The target is a bacterial gamma-glutamylcyclotransferase.

Target sequence: MRYFAYGSNLDPRQMATRCPTSSFLARALLRAHALAFTRWSPRRSCGVADIVPRADADVWGVVYELSAAEAKGLDGYEGYVHARSTNGYRRTTKTVYADGDIDAPLEVMTYEVCTPSVDPLRPSAAYLQHILDGAAHWALPAAYQRALSEIRVSDPA

Starting binder sequence: MESLKELLDRAIPLVERMAREGVQPFDMARLTDLAEDVLEQATPEEIADIEYAFSELGSVNPMDQEEFKEYAGKLLEVLRRVRAQQ

This is the structural model for those sequences.
Amino acid sequence: MRYFAYGSNLDPRQMATRCPTSSFLARALLRAHALAFTRWSPRRSCGVADIVPRADADVWGVVYELSAAEAKGLDGYEGYVHARSTNGYRRTTKTVYADGDIDAPLEVMTYEVCTPSVDPLRPSAAYLQHILDGAAHWALPAAYQRALSEIRVSDPA
Amino acid sequence: MESLKELLDRAIPLVERMAREGVQPFDMARLTDLAEDVLEQATPEEIADIEYAFSELGSVNPMDQEEFKEYAGKLLEVLRRVRAQQ
Repeated sequence: MRYFAYGSNLDPRQMATRCPTSSFLARALLRAHALAFTRWSPRRSCGVADIVPRADADVWGVVYELSAAEAKGLDGYEGYVHARSTNGYRRTTKTVYADGDIDAPLEVMTYEVCTPSVDPLRPSAAYLQHILDGAAHWALPAAYQRALSEIRVSDPA
Repeated sequence: MESLKELLDRAIPLVERMAREGVQPFDMARLTDLAEDVLEQATPEEIADIEYAFSELGSVNPMDQEEFKEYAGKLLEVLRRVRAQQ
């Protein structure tokens, strides 16, 4: 299964622990979406990552190849239980572009928030750092990494 | 077709080991499969408690084995409470 990571699973150490037989396939661009923080995490006391439709924005991430068993385990880490209406995240299918090349489309599974918060939320500095570390590790575009570093964070809990 | 009691009797030993030893490969896959079946048979109040504790455990960075064990322990307490009511 091809899985597109745009949040904390960009961190290769976290991803290797969650999905030890996964392999990197490509850096990829999800067009017409924005990175947002639309789900409250009580444990983290902050907003956590989502992708939302936005015509003039794009999201960079990476595509991993997973086994079916690893994808089921990843569902658990994302708080997705099949056929539940109260899931935090759900599986969705998106088209992404390997290295941003519109002639290199990939069909991928990714997670998106089921019920985005109506209130504005912010990531904590610590949560955002997982995304920044992953973006640096995979050498995502410098302009994208600068945009990530400018995201406003919540106050310490 | 397993009853809620039987499902919890399978889930509790798994979560006990996770709380004691941390996460091993495929533990979350097994737990997620069991959780799907448990939540289909649980009452609305039981669903809320189990989903909260499961989601909290899932949010832990698995590289932090100490924190993972802590939150597995919290899920275990919820599962034991629900089991005791069966």

All structures and binding effects described here come from computation rather than measurement, and experiments would be needed to confirm them.

## Variant 1: G58F

G58F is predicted to render the binder far less potent at binding the target. In the parent sequence, which is the best design so far, Gly58 lies in helix 3 and makes a backbone hydrogen bond to target Arg18. With phenylalanine here, the binder cannot be placed reliably on the target. Glycine lets a backbone approach its partner very closely, so a plausible reading is that there is no room for an aromatic ring. Gly58 stays.

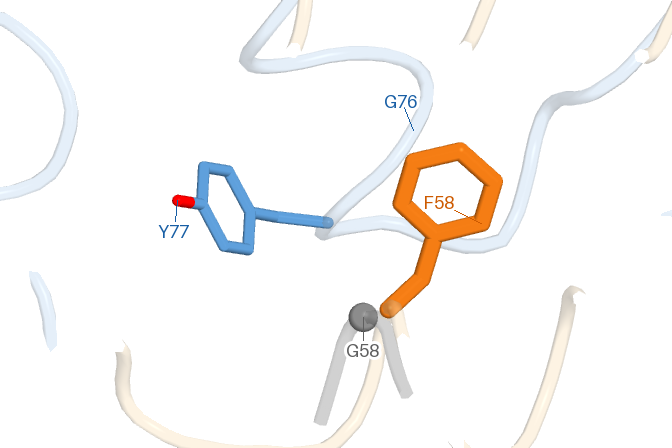
G58F is shown with the old residue in gray, the new side chain in orange and target residues Gly76 and Tyr77 in blue. In every panel, a dashed line is a polar contact in that particular model; the text counts only contacts that most of the models share.

## Variant 2: A29V/L39I

On this prediction, A29V/L39I would make binding much weaker. Both positions belong to binder helix 2, where Ala29 rests against target Lys72 and Leu39 against target Val81. The variant has no dependable bound arrangement. Each substitution introduces a side chain that branches at the beta carbon, which crowds the backbone and tends to suit a helix less well. Either or both could be responsible, and neither is carried forward.

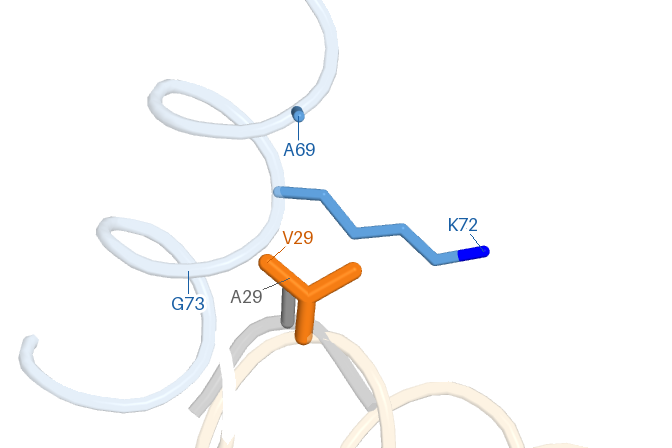
A29V is shown with target Ala69, Lys72 and Gly73.

## Variant 3: T32F

Following T32F, the binder is expected to bind the target more weakly. Thr32, in binder helix 2, sits against Lys72 and Gly76 of a target helix, and the model cannot settle on a complex once it becomes phenylalanine. A glycine on the target lets the opposing helix come close, leaving a space that probably fits threonine better than a large ring. The parent sequence is unchanged.

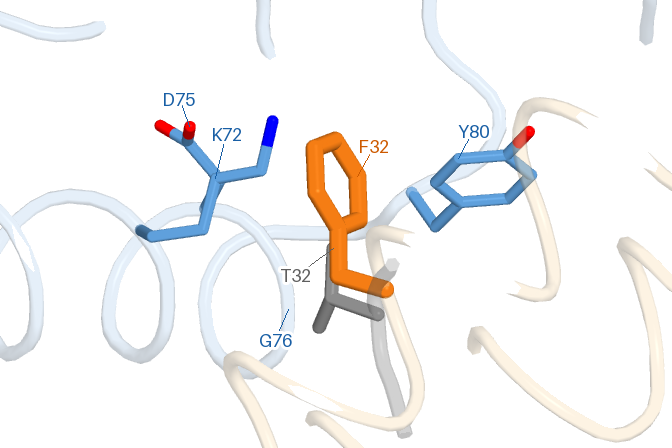
T32F is shown with target Lys72, Asp75, Gly76 and Tyr80.

## Variant 4: A29D

The computed effect of A29D is unfavorable for binding. Binder Ala29 touches target Lys72, so an aspartate might seem well placed for a salt bridge. However, the variant's position on the target becomes uncertain, and no such pairing can be established. Aspartate is a poor helix former and is costly to shield from water. Together with the valine variant, this suggests a preference for a small, helix-friendly residue, and Ala29 is retained.

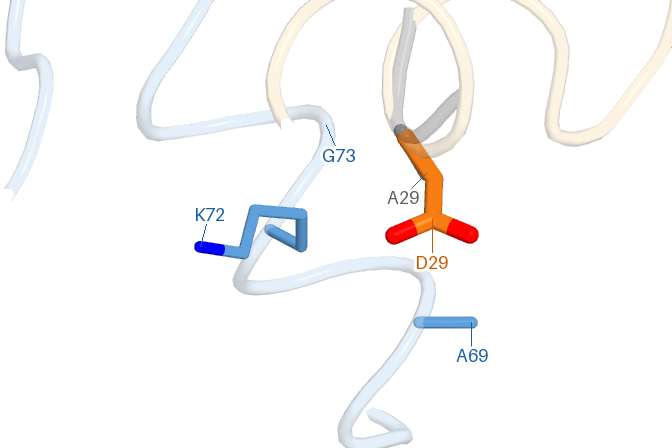
A29D is shown with target Ala69, Lys72 and Gly73.

## Variant 5: E56K

If E56K is made, binding to the target is likely to be far poorer. Glu56, in binder helix 3, lies against target Arg43 and hydrogen-bonds to its backbone. The lysine variant yields no trustworthy complex. Lysine cannot accept a hydrogen bond as a carboxylate does, and it brings positive charge to a loop carrying target Arg43 and Arg44. Repulsion and the missing acceptor are both plausible causes. Glu56 stays.

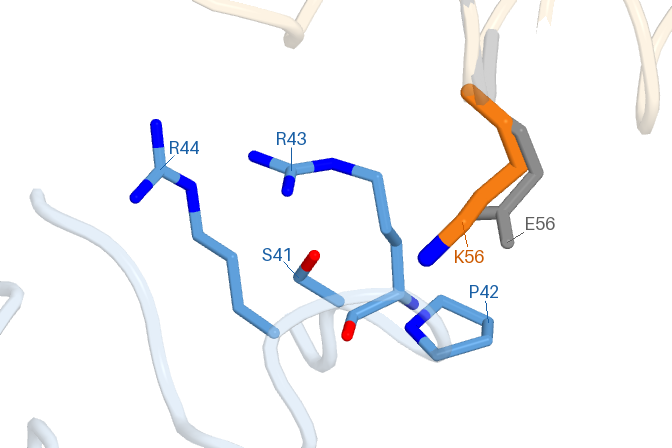
E56K is shown with target Ser41, Pro42, Arg43 and Arg44, with the variant superimposed on the earlier design's pose.

## Variant 6: N61H/P62Q

N61H/P62Q is predicted to render the binder more potent. Both residues lie in the loop after binder helix 3. Asn61 simply touches target Gln14, whereas His61 keeps that contact, hydrogen-bonds to target Asp11 and Gln14, and reaches target His130. Pro62 rests against target Thr17, Arg18 and Tyr77. Gln62 preserves those contacts, leans on Gln14 as well and forms a backbone hydrogen bond with it.

Histidine can both donate and accept hydrogen bonds, which suits this polar patch, and replacing proline frees a backbone NH. Nearby, binder Val60 gains a backbone hydrogen bond to target Arg18, and binder Glu56 meets target Pro42. The improvement probably reflects this richer network, although it cannot be assigned to either substitution alone. The double variant becomes the parent sequence.

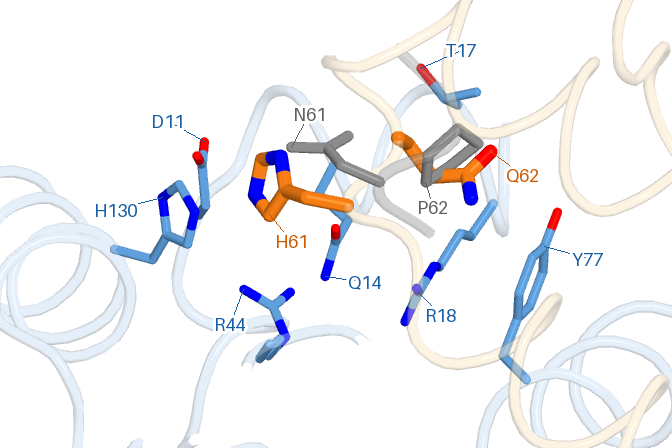
N61H/P62Q is shown with target Asp11, Gln14, Thr17, Arg18, Arg44, Tyr77 and His130.

## Variant 7: D33E

On this prediction, D33E would make binding stronger. Asp33, in binder helix 2, forms a salt bridge with target Lys72. Glu33 still lies against that lysine, but the salt bridge is gone. Elsewhere, binder Leu39 gains contact with target His82, and binder Glu51 hydrogen-bonds to target Ser85, while the newly acquired contacts of binder Glu56 and Val60 disappear.

These exchanges do not clearly explain the gain. One possibility is that glutamate, the better helix former, steadies helix 2 while preserving its negative charge. Glu33 joins the parent sequence.

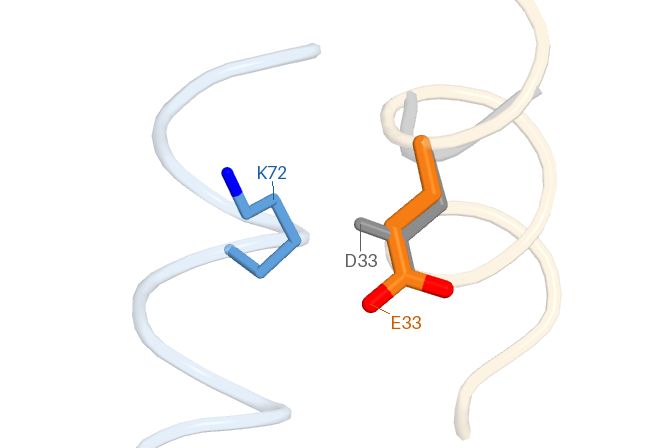
D33E is shown with target Lys72.

## Variant 8: P25R/Y52W

Following P25R/Y52W, the binder is expected to bind much more weakly. Binder Pro25, in the loop before helix 2, touches target Pro20, and binder Tyr52, in helix 3, touches target Pro42. No convincing complex emerges for the variant. Arginine replaces a rigid, nonpolar ring with a flexible, charged chain, while tryptophan needs more room than tyrosine. Either could disturb the fit against a target proline, and the pair is discarded.

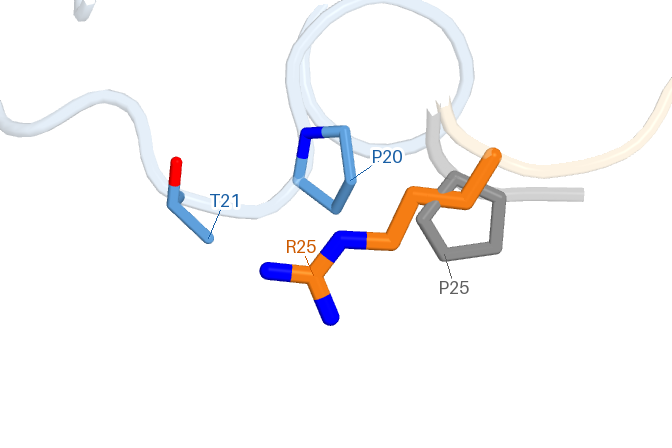
P25R is shown with target Pro20 and Thr21.

## Variant 9: Q85R

For Q85R, the predicted effect on binding is roughly neutral. Position 85 lies near the end of binder helix 4, and neither glutamine nor arginine makes a lasting contact with the target. An added charge presumably matters little this far from the interface. The parent sequence keeps Gln85.

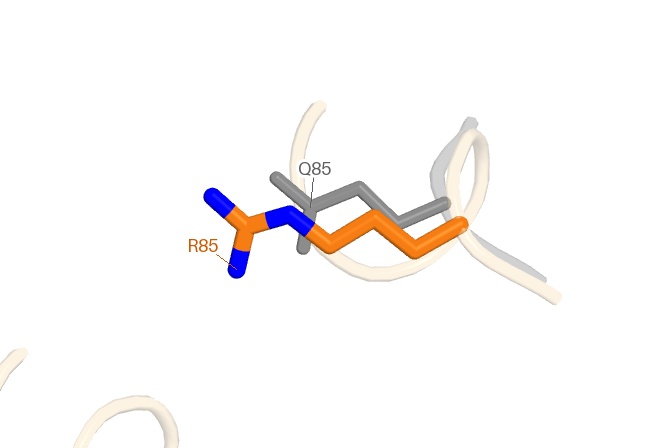
Q85R is shown with no target residue near enough to be drawn.

## Variant 10: M63P

If M63P is made, binding is likely to be better. In the parent sequence, binder loop residue Met63 lies against target Arg13, whereas Pro63 only grazes Arg13 and Thr17. Around it, binder Val60 recovers its backbone hydrogen bond to target Arg18, and binder His61 settles against target Asp11. Binder Gln62 loses contact with target Arg18 and Tyr77, and the hydrogen bond from binder Glu51 to target Ser85 also goes.

Since proline itself contributes little contact, it may help by stiffening the loop in a shape that positions its neighbors well. Pro63 is carried forward.

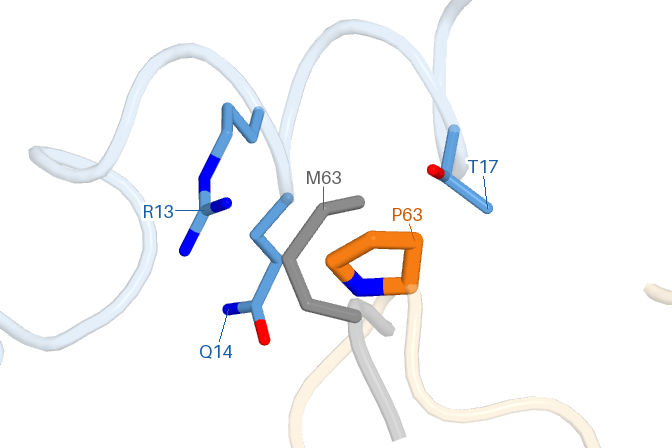
M63P is shown with target Arg13, Gln14 and Thr17.

## Variant 11: T32F/Q62P

T32F/Q62P is predicted to render the binder far less potent. Binder Thr32 still rests against target Lys72 and Gly76, while binder Gln62 touches target Gln14 and Thr17 and makes a backbone hydrogen bond to Gln14. The variant has no reliable placement on the target.

T32F was already unfavorable alone in an earlier parent sequence. Restoring Pro62 also removes a backbone NH and now puts two prolines in a row, which could overconstrain the loop. Its share of the loss is unknown, and neither substitution is kept.

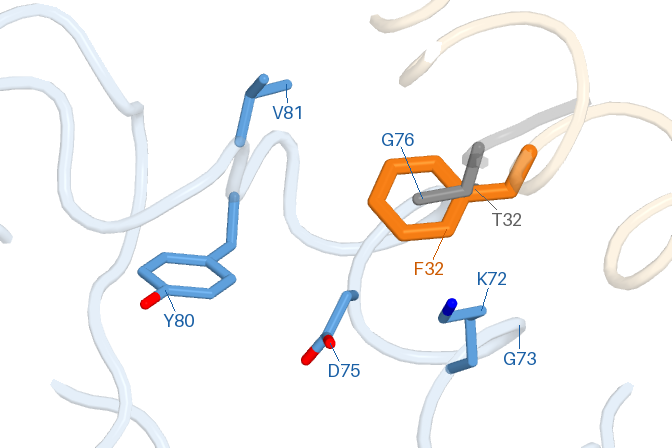
T32F is shown with target Lys72, Gly73, Asp75, Gly76, Tyr80 and Val81.

## Variant 12: E36R

On this prediction, E36R would make binding much weaker. Glu36, in binder helix 2, forms a salt bridge with target Lys72 and touches target Val81. With arginine, the bound arrangement is left unresolved. Reversing the charge probably turns attraction to Lys72 into repulsion, and the longer side chain may also be hard to accommodate. Glu36 stays.

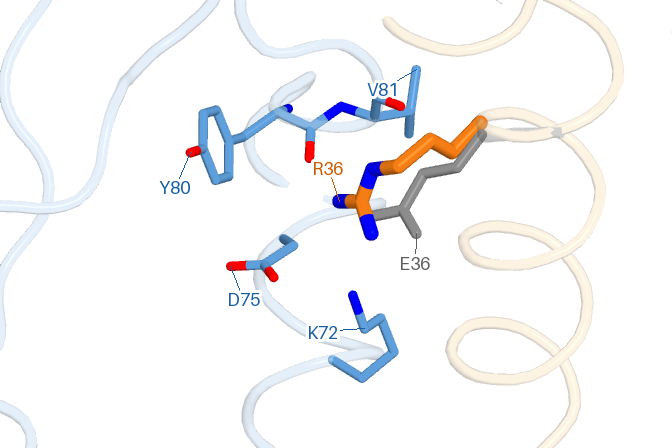
E36R is shown with target Lys72, Asp75, Tyr80 and Val81, with the variant overlaid on the earlier design's pose.

## Variant 13: F54R

Following F54R, the binder is expected to bind more weakly. Phe54, in binder helix 3, covers target Gly76 and Val81, whereas Arg54 only brushes Gly76, Tyr80 and Val81. Binder Thr32 also trades its close packing against target Gly76 for hydrogen bonds to the backbone of Lys72 and Gly76.

A flat, hydrophobic ring seems better suited to this nonpolar patch than a flexible, charged chain, and the new hydrogen bonds apparently do not compensate. Phe54 is retained.

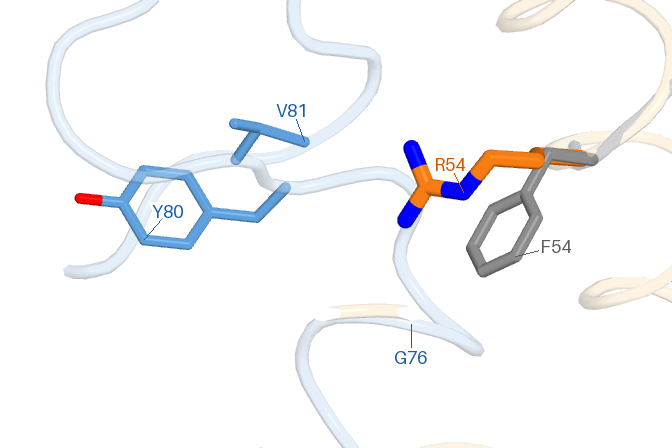
F54R is shown with target Gly76, Tyr80 and Val81.

## Variant 14: T32E

The computed effect of T32E is strongly unfavorable for binding. Threonine's fit against target Lys72 and Gly76 gives way to a complex that cannot be modelled with confidence, despite the opposite charges of glutamate and lysine. Phenylalanine and glutamate differ greatly in chemistry, but both are larger than threonine, so limited space is the simplest shared explanation. Burying a charge could add to the cost here. Binder Thr32 stays.

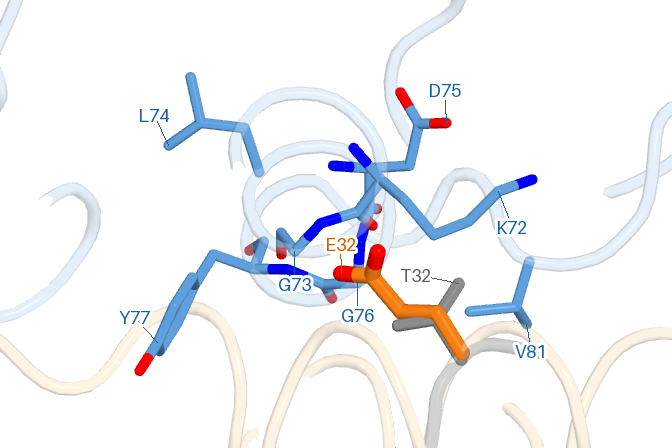
T32E is shown with target Lys72, Gly73, Leu74, Asp75, Gly76, Tyr77 and Val81, with the variant placed on the earlier design's pose.

## Variant 15: Y71Q

If Y71Q is made, binding is likely to be comparable. Tyr71, in binder helix 4, lies against target Arg43, and glutamine maintains that contact. Binder Ala29 also picks up contact with target Ala69, and binder Ser59 nestles against Arg43, without a clear net benefit. The aromatic ring therefore appears dispensable, but the parent sequence keeps Tyr71.

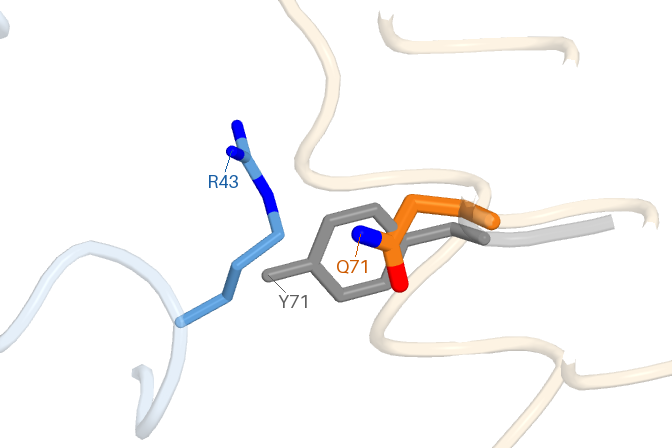
Y71Q is shown with target Arg43.

## The best design and what the target favors

The best design carries D33E/N61H/P62Q/M63P. It is predicted to bind far better than the starting binder, and its interface is modelled with confidence.

Final binder sequence: MESLKELLDRAIPLVERMAREGVQPFDMARLTELAEDVLEQATPEEIADIEYAFSELGSVHQPDQEEFKEYAGKLLEVLRRVRAQQ

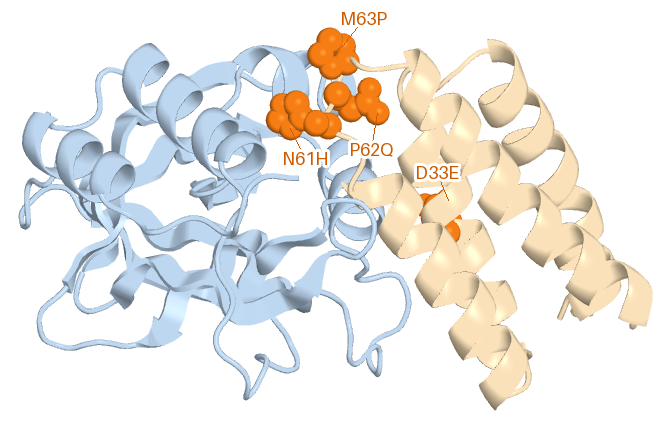
The whole final complex is shown with the target in pale blue, the binder in pale orange and the side chains that differ from the start as orange spheres.

Against the target helix bearing Lys72 and Gly76, the predictions favor compact residues at binder Ala29 and Thr32, with glutamates at 33 and 36. Binder Glu36 supplies the salt bridge to Lys72, and the hydrophobic Phe54 covers target Gly76 and Val81.

Around target Arg43 and Arg44, the favored design offers acidic and hydrogen-bonding groups through binder Glu56, Ser59 and Glu67, while position 71 accepts tyrosine or glutamine. Near target Asp11, Gln14 and Arg18, the predictions favor binder Gly58 and a loop that combines the hydrogen bonds of Val60, His61 and Gln62 with the rigidity of Pro63.

They disfavor bulk at binder positions 32 and 58, aspartate at 29, and positive charge at 36, 54 and 56. The paired substitutions A29V/L39I, P25R/Y52W and T32F/Q62P are also disfavored. Overall, the predictions favor preserving the close fit of the helices and the acidic residues that face the target's positive charges, while refining the loop that meets its polar patch.